Designing an antibody against a HicB-like antitoxin

A leucine sits on a helix among glutamates, a greasy side chain in acidic surroundings. It marks the site on our target, a HicB-like antitoxin domain-containing protein from the TACK group, and our binder is an antibody Fv. Every structure and binding outcome here is computed, and none is measured.

The target, possibly one domain of the protein: MALRVGVIMHRDGDWYVAIDPITGVASQGKSIDEALRNFQEAFELWFENAESWERERAVKGEPVATMVVEIKI

The starting antibody: VH: EVQLVESGGGLIQPGGSLRLSCAASGLFLRFNYLHWVRQAPGKGLEWVSVLRNDGNTYYADSVKGRFTISRNNSKNTLYLQMNSLRAEDTAIYYCARLRSRSRLSWGQGTLVTVSS VL: DIQMTQSPSSVSASVGDRVTITCRASQGIRNHLAWYQQKPGKAPQLLIYAASKLQSGVPPRFSGSGSGTDFTLTITSLQPEDFASYYCQQGSRSPSLTFGGGTKVEIK

A model of the two together, with the target as the first chain:
């Protein structure tokens, strides 16, 4: 079974940080691809250790979009 | 390339305290499950403690109440505060990062000797 | 708490021999089991993860099998550099990790 997860990507210095805000799972990498691969492993680890209700919540969630918006300040 | 480097081991008398450090590079410790594992001379591997990415901590019964695991995110460093040390705490202490499917990445270890 | 029972505690074998080490978990752990090699004075090194997957750089004479509760590490043609202690480990079902008691492989 493949689970779809919405991921937010940010830069932190020379690092890329990938985050799922629903579960709080995050990881990092020196490239976008590395950060996403490390995120996938981190999510697998979280899923292995999650309570049944946490796993059910993650499975039932359906990602729609991740977007960048500009805020004038 | 992840690296974990332990330090702070040494010789201490029973009842004393030490703080071990584990400096990490190549990853952010705050996103990871971080363990201490120890090995007494000539003995097997014994799990000591974990700090999970959600901040929760867990301890082996043998150290509960005496040891405290923590981290400093800005220094990317994991700590083990060891109080009320006993002779049976003598061991090499390893820092280890848990990966999926029950895999560990290990540091090189730091020796703690508790002796009169 | 999951206990890991590893056997034998030691084995004496000749170069070229087949060596088999077993671990039994007190509860089912699916394939969430790793095997480590440890040489004197060194940290453990990962050999096998997910019960049967070879870590990069590990010689193909090492293999792992099993699922559930019973697991096996096999060295099909023992080499002099395989003198070491071997440990199984799980960490899938609780916050803790559990290690087997270890197997010392002596080449003779």
């Amino acid at each position: 079974m493949a689970l779809r997860v919405g991921v937010i990507m940010h830069r932190d210095g020379d690092w890329y940080v990938a985050i799922d805000p629903i579960t709080g799972v995050a990881s990092q990498g020196k490239s976008i691809d590395e950060a996403l691969r490390n995120f996938q492993e981190a999510f697998e680890l979280w899923f292995e250790n999650a309570e049944s209700w946490e796993r059910e919540r993650a499975v039932k969630g359906e990602p729609v979009a991740t977007m960048v918006v500009e805020i004038k300040i | 390339e992840v690296q974990l480097v332990e330090s702070g081991g040494g010789l201490i008398q029973p009842g004393g305290s030490l703080r071990l450090s584990c400096a990490a590079s190549g990853l952010f410790l705050r996103f990871n499950y971080l363990h201490w594992v120890r090995q007494a001379p000539g003995k097997g591997l014994e799990w000591v403690s974990v700090l999970r990415n959600d901040g929760n901590t867990y301890y082996a019964d043998s150290v509960k109440g005496r040891f405290t695991i923590s981290r400093n995110n800005s220094k990317n460093t994991l700590y083990l505060q060891m109080n009320s040390l006993r002779a049976e705490d003598t061991a090499i202490y390893y820092c280890a990062r848990l990966r999926s499917r029950s895999r560990l990445s290990w540091g090189q270890g730091t020796l703690v000797t508790v002796s009169s | 708490d999951i206990q890991m029972t590893q056997s034998p505690s030691s084995v004496s074998a000749s170069v070229g021999d087949r060596v088999t080490i077993t671990c039994r978990a007190s509860q089912g752990i699916r394939n969430h089991l790793a095997w480590y090699q440890q040489k004197p004075g060194k940290a453990p090194q990962l050999l096998i993860y997910a019960a049967s997957k070879l870590q990069s750089g590990v010689p193909p004479r090492f293999s792992g099998s099993g699922s559930g509760t019973d697991f096996t590490l096999t060295i099909t043609s023992l080499q002099p550099e395989d003198f070491a202690s071997y440990y199984c480990q799980q960490g899938s079902r609780s916050p803790s990790l559990t290690f087997g008691g270890g197997t010392k492989v002596e080449i003779k």

Numbering runs sequentially along each chain. Antibody residues are marked heavy-chain or light-chain, and all others belong to the target. That leucine is Leu45, and the starting antibody is our first running best.

What happens with heavy-chain Tyr33→Arg + Ser100→His? The tyrosine rests on target Leu45 and Asn49, while the serine touches Leu45 and hydrogen-bonds to Glu41 and Glu44. This mutant comes out far behind in the prediction. It cannot be placed reliably on the target, so we cannot tell which swap is responsible.

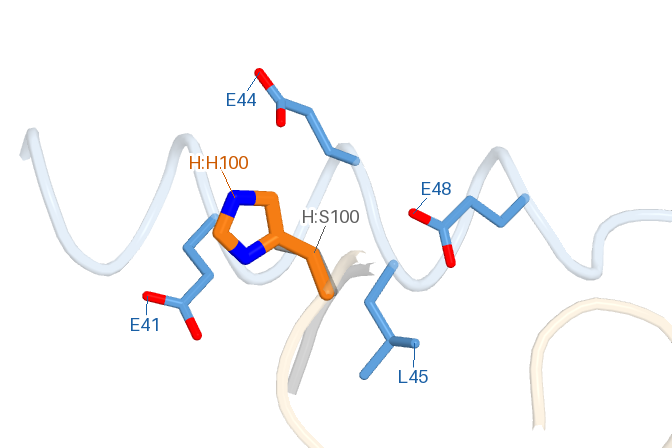
Heavy-chain Ser100→His by target Glu41, Glu44 and Leu45, with the old side chain gray, the new one orange and the target's residues blue. Here and below, any dashes link polar atoms that lie close in one sampled model; the text follows the consensus of the predictions, so the two can differ.

What about heavy-chain Phe28→Thr? The phenylalanine lies against target Asp12, Trp15 and Gln28, with a backbone hydrogen bond to Gln28. The modelled interface improves greatly, giving a new running best. Threonine only grazes Trp15 and Gln28, but the antibody shifts: heavy-chain Arg30 and Phe31 reach target Gln28, and heavy-chain Arg52 forms a salt bridge with target Glu54, while some contacts with Glu41 and Leu45 go. Removing the bulky ring probably lets the other residues settle better.

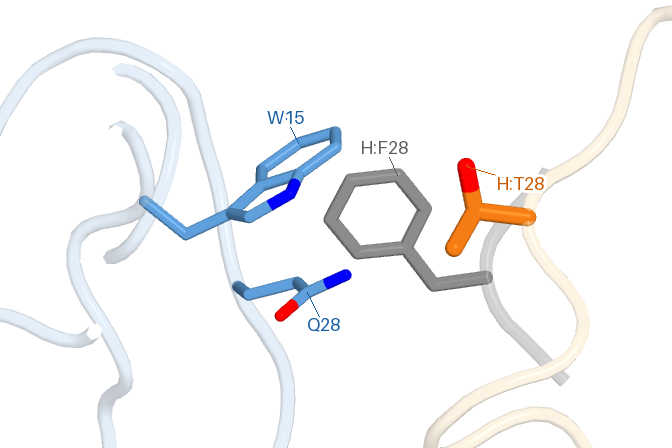
Heavy-chain Phe28→Thr by target Trp15 and Gln28, with the old binder laid onto the new pose.

How does heavy-chain Asp54→Ala + Asn56→Arg fare? The aspartate fits against target Gly24, Val25 and Trp46, hydrogen-bonding to the tryptophan, close to the like charge of Glu54. The asparagine has no lasting contact. Predicted affinity is much lower. Arginine pairs with Glu54, but alanine keeps only Gly24, and heavy-chain Asn53 changes its bonding to Ala26 and loses Ala42. The new salt bridge apparently cannot repay the lost fit.

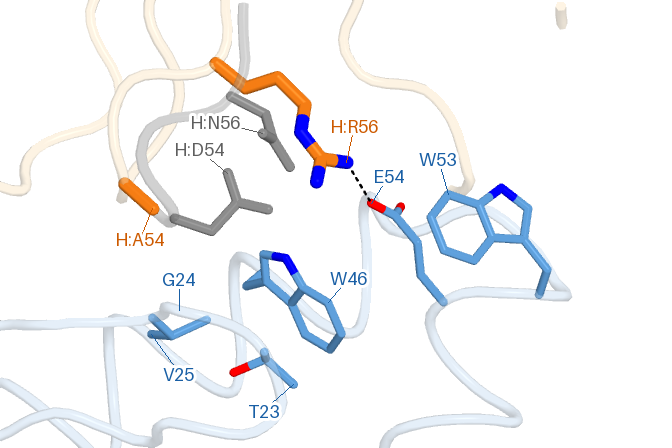
Heavy-chain Asp54→Ala + Asn56→Arg by target Gly24, Val25, Trp46 and Glu54.

And heavy-chain Ser100→Leu? In the shifted pose, the serine merely brushes target Leu45 and Glu48. The calculation favors this swap, and it is carried forward. Leucine nestles against Glu41, Glu44 and Leu45. Glutamates have nonpolar stems beneath their charged tips, which likely join Leu45 in a hydrophobic patch.

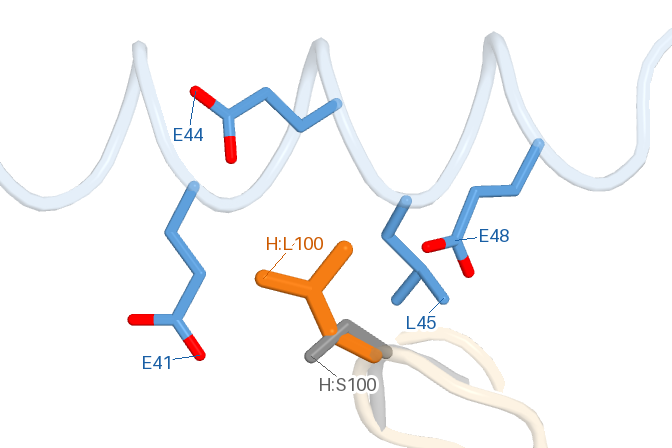
Heavy-chain Ser100→Leu among target Glu41, Glu44, Leu45 and Glu48.

What does light-chain Lys53→Thr do? The lysine makes no consistent contact with the target. Predicted affinity is about the same, so the running best stands. Threonine finds no partner either, presumably because the position lies outside the interface.

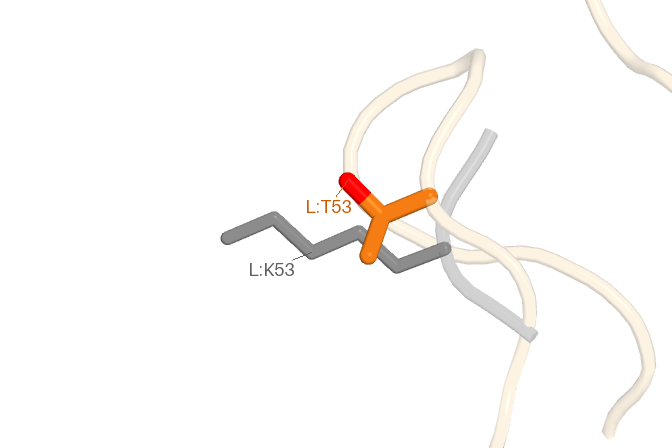
Light-chain Lys53→Thr, with no target residue near enough to draw.

Where does heavy-chain Tyr33→His + Arg52→Tyr lead? The original tyrosine covers target Leu45 and Asn49, and the arginine pairs with Glu54. The mutant is strongly disfavored by the calculation, and no trustworthy pose emerges. Disturbing packing and a salt bridge together may be too much, though their shares are unknown.

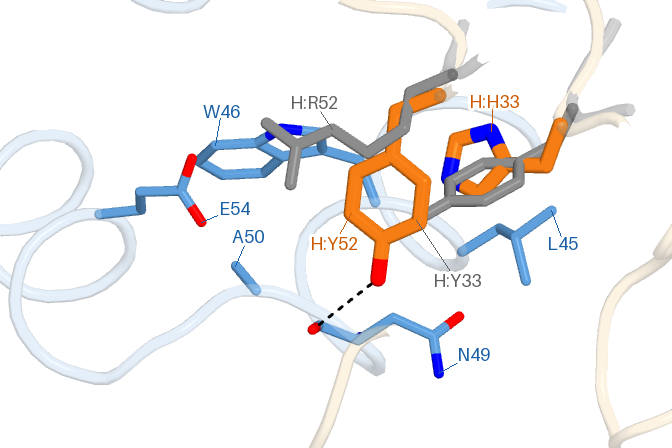
Heavy-chain Tyr33→His + Arg52→Tyr by target Leu45, Asn49 and Glu54.

What of heavy-chain Tyr58→His? This tyrosine just skims target Glu54. The mutant comes out level in the prediction and is not kept. Histidine holds no steady contact, suggesting that the glancing touch contributes little.

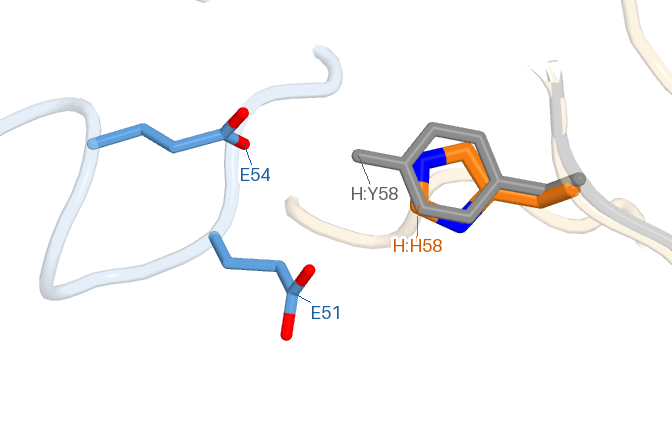
Heavy-chain Tyr58→His near target Glu51 and Glu54.

What follows from reversing a charge, with light-chain Arg93→Glu? The arginine bonds backbone to backbone with target Glu48 and leans on Arg55, another positive residue. Predicted affinity is essentially unchanged, and arginine stays. Glutamate keeps both contacts and adds a salt bridge to Arg55. The contacts do not explain why that brings no gain, though exposed charge pairs often add little in water.

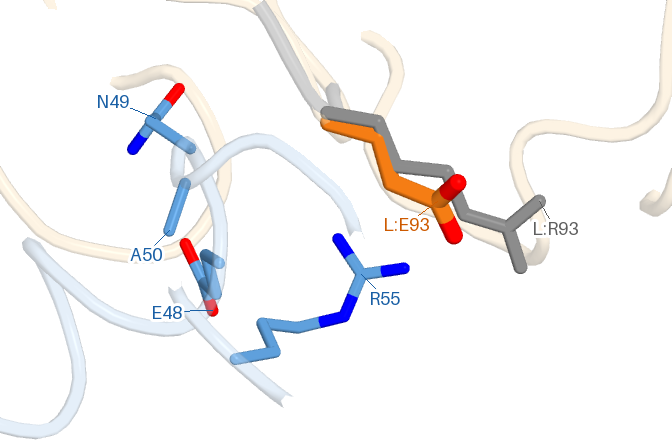
Light-chain Arg93→Glu by target Glu48 and Arg55.

How about heavy-chain Arg52→Val? The arginine forms the salt bridge to target Glu54. The modelled interface deteriorates sharply. Valine has no stable contact, heavy-chain Asn53 rearranges and loses its bond to Ala42, and heavy-chain Asp54 leaves Gly24. A new bridge from heavy-chain Arg99 to Glu41 does not compensate. The long arginine probably both matches a charge and steadies its loop.

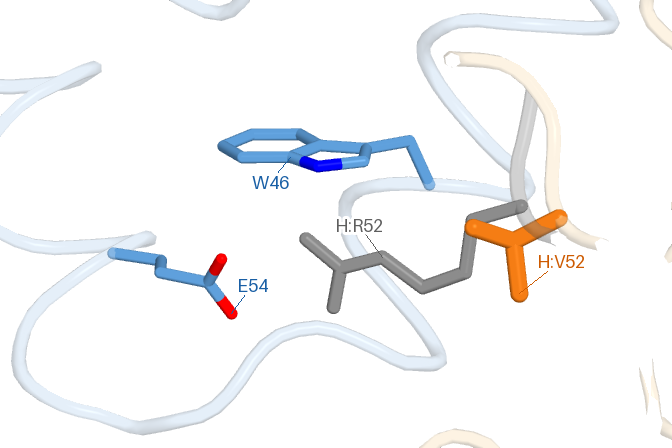
Heavy-chain Arg52→Val by target Trp46 and Glu54.

What would you expect from heavy-chain Arg101→Leu + light-chain Arg93→Tyr? Both arginines hydrogen-bond through their backbones to target Glu48. The first also pairs with its charge, and the second touches Arg55. This mutant falls far behind in the prediction. With no dependable pose, there are no contacts to tell us why.

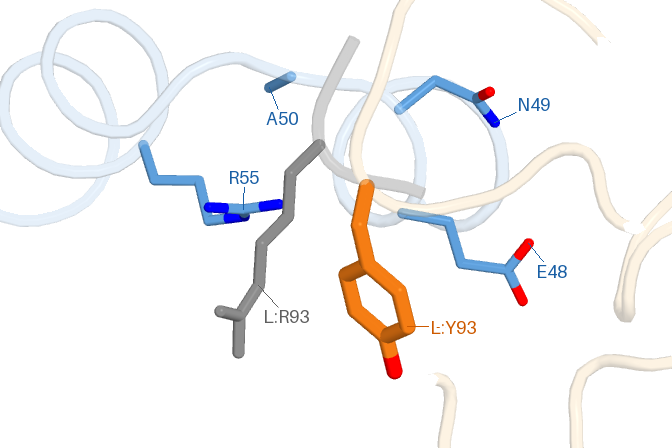
Light-chain Arg93→Tyr near target Glu48, Asn49 and Arg55.

And from heavy-chain Arg30→Lys + Arg101→Phe? The first arginine has a salt bridge to target Asp12 and a hydrogen bond to Gln28, while the second holds Glu48. Predicted affinity is lower. Neither replacement keeps a steady contact, and heavy-chain Asn53 loses its backbone bond to Ala26, although new bonds form elsewhere to Glu41 and Glu48. Lysine may miss arginine's broad head, which can serve two partners, but this mutant does not separate the swaps.

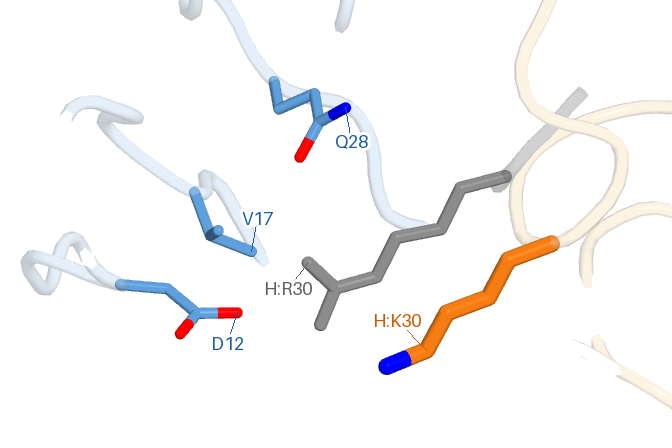
Heavy-chain Arg30→Lys by target Asp12, Val17 and Gln28.

What does heavy-chain Arg101→Tyr do alone? Again, the arginine has a backbone bond and a salt bridge to target Glu48. The calculation has no real preference, so the running best remains. Tyrosine lets go of Glu48, while heavy-chain Arg99 picks up a salt bridge to Glu41. Either the lost contacts matter little or the new one offsets them.

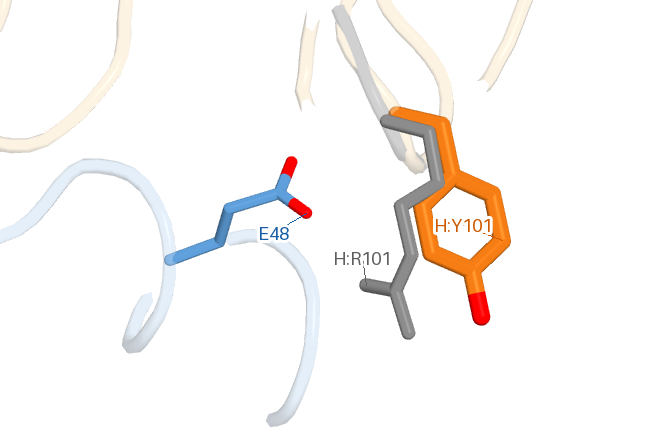
Heavy-chain Arg101→Tyr beside target Glu48.

How does heavy-chain Asp54→Asn + Tyr58→Leu compare? The aspartate sits on target Gly24, Val25 and Trp46 near the negative Glu54, which the tyrosine grazes. The mutant comes out ahead in the prediction and becomes the running best. Asparagine keeps the packing and hydrogen-bonds to the backbone of Thr23 in place of Trp46. Leucine makes no lasting contact, and heavy-chain Tyr33 slips off Asn49. Shedding a repelling charge while keeping the shape is a plausible reason, though neither swap is tested alone.

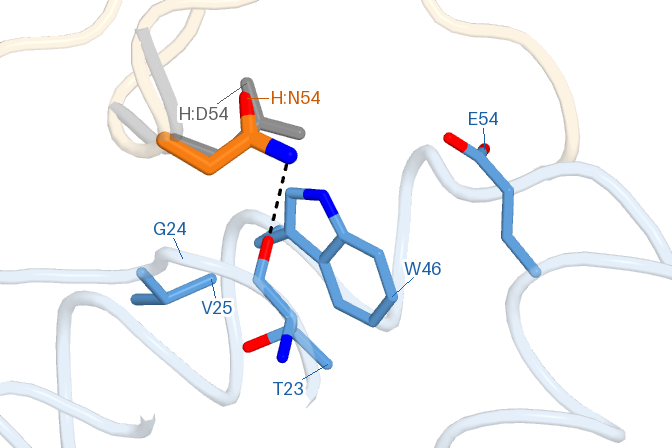
Heavy-chain Asp54→Asn among target Thr23, Gly24, Val25, Trp46 and Glu54.

What comes of heavy-chain Phe31→Gln + Leu100→His? The phenylalanine spans target Val17, Ala26, Ser27 and Gln28, and the leucine covers Glu41, Glu44 and Leu45. The modelled interface deteriorates. Glutamine touches Ser27 and bonds to the backbone of Gln28, while histidine gives up Glu41 and bonds to Glu48. Light-chain Arg93 loses its own bond to Glu48. The new polar contacts seem a poor trade for broad nonpolar packing.

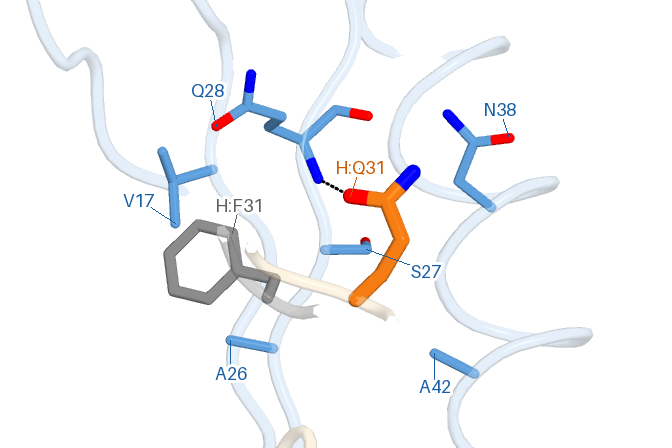
Heavy-chain Phe31→Gln by target Val17, Ala26, Ser27 and Gln28.

What about light-chain Ser92→Tyr + Ser94→Ile? The first serine lightly touches target Glu48 and Asn49, and the second bonds backbone to backbone with Asn49. The prediction is roughly a tie, and both serines stay. Tyrosine brushes Glu48, and isoleucine skims Asn49 and Ala50 without the bond. This edge appears to tolerate bulk without rewarding it.

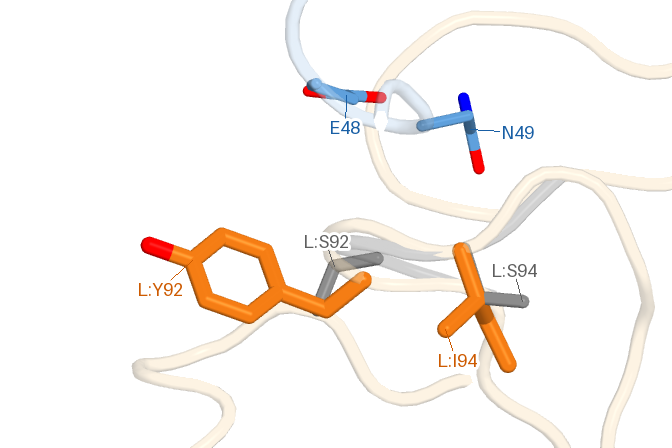
Light-chain Ser92→Tyr + Ser94→Ile by target Glu48 and Asn49.

Where does heavy-chain Arg30→Lys + Tyr33→Phe land? The arginine engages target Asp12 and Gln28, and the tyrosine rests on Leu45. The pair is disfavored by the calculation. Lysine keeps Asp12 but loses Gln28, phenylalanine covers Leu45 and Asn49, and backbone bonds to Ala26 and Asn49 disappear elsewhere. Both mutants carrying this lysine fall behind, which casts suspicion on it without isolating it.

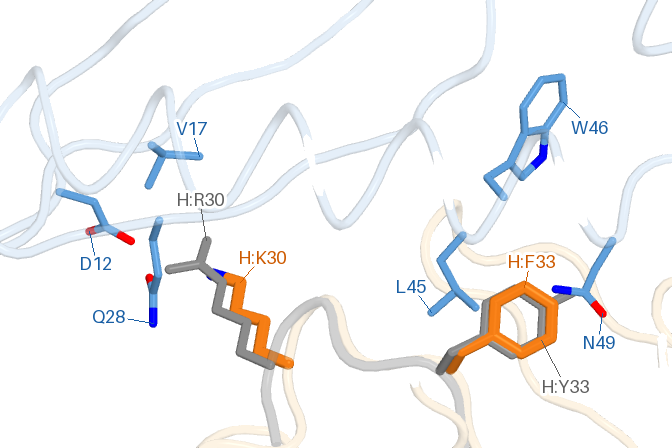
Heavy-chain Arg30→Lys + Tyr33→Phe by target Asp12, Gln28, Leu45 and Asn49.

What happens with light-chain Arg93→Gly? The arginine bonds to the backbone of target Glu48 and lies near the positive Arg55. Predicted affinity hardly moves, and the swap is not adopted. Glycine keeps the bond, as glutamate does, so this position probably contributes mainly through its backbone.

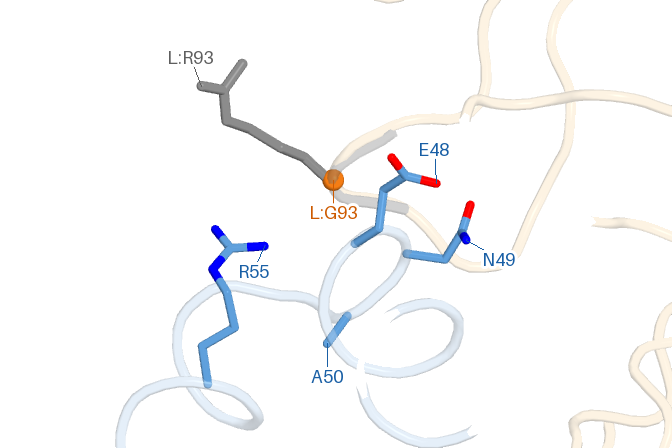
Light-chain Arg93→Gly by target Glu48 and Arg55.

And heavy-chain Asn54→Tyr + Arg99→Glu? The asparagine bonds to target Thr23 and fits against Gly24, Val25 and Trp46, while the arginine grazes Leu45. The mutant comes out far behind in the prediction, with no reliable placement. The ring may crowd a snug spot, or the glutamate may repel the acidic helix, but both are guesses.

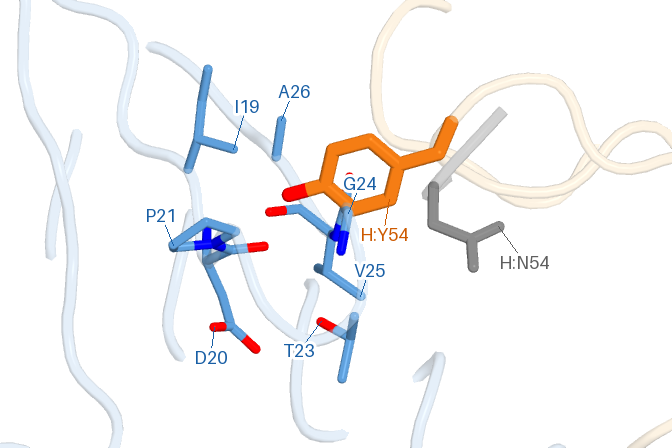
Heavy-chain Asn54→Tyr by target Thr23, Gly24 and Val25, with the mutant laid onto the earlier design's pose.

The best design overall carries heavy-chain Phe28→Thr + Asp54→Asn + Tyr58→Leu + Ser100→Leu. It is far ahead of the start in the prediction, and its interface is modelled with confidence.

Its sequence: VH: EVQLVESGGGLIQPGGSLRLSCAASGLTLRFNYLHWVRQAPGKGLEWVSVLRNNGNTLYADSVKGRFTISRNNSKNTLYLQMNSLRAEDTAIYYCARLRLRSRLSWGQGTLVTVSS VL: DIQMTQSPSSVSASVGDRVTITCRASQGIRNHLAWYQQKPGKAPQLLIYAASKLQSGVPPRFSGSGSGTDFTLTITSLQPEDFASYYCQQGSRSPSLTFGGGTKVEIK

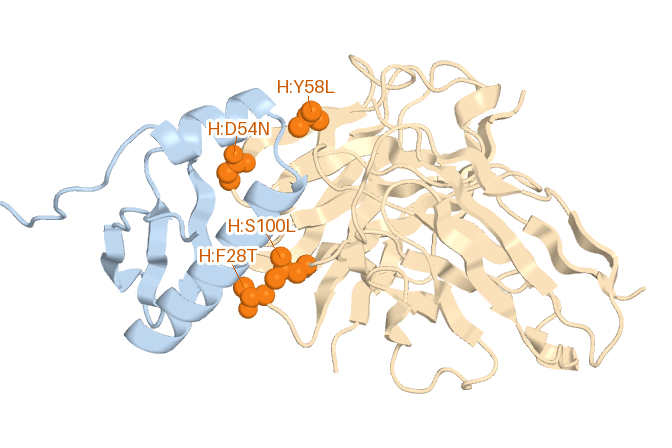
The whole final complex, with the target pale blue, the binder pale orange and the side chains that differ from the start as orange spheres.

So what does this target want? On the helix, the predictions favor hydrophobic cover for Leu45, supplied by heavy-chain Tyr33, Leu98 and Leu100. Along the strands, they favor a small residue at heavy-chain 28 and, on the evidence of paired swaps, heavy-chain Phe31 for packing and heavy-chain Arg30 for target Asp12 and Gln28. They also favor a long positive side chain at heavy-chain 52 to reach target Glu54, followed by heavy-chain Asn53 and a compact, probably neutral residue at heavy-chain 54, both bonding to the target's backbone.

The light chain contributes largely through backbone bonds to Glu48 and Asn49, and no mutant involving it brings a predicted gain. The calculations disfavor replacing heavy-chain Arg52 with a short nonpolar residue, as well as the paired swaps that put polar residues at the main packing positions. An extra salt bridge is no guarantee of higher predicted affinity, least of all when close packing is lost along the way.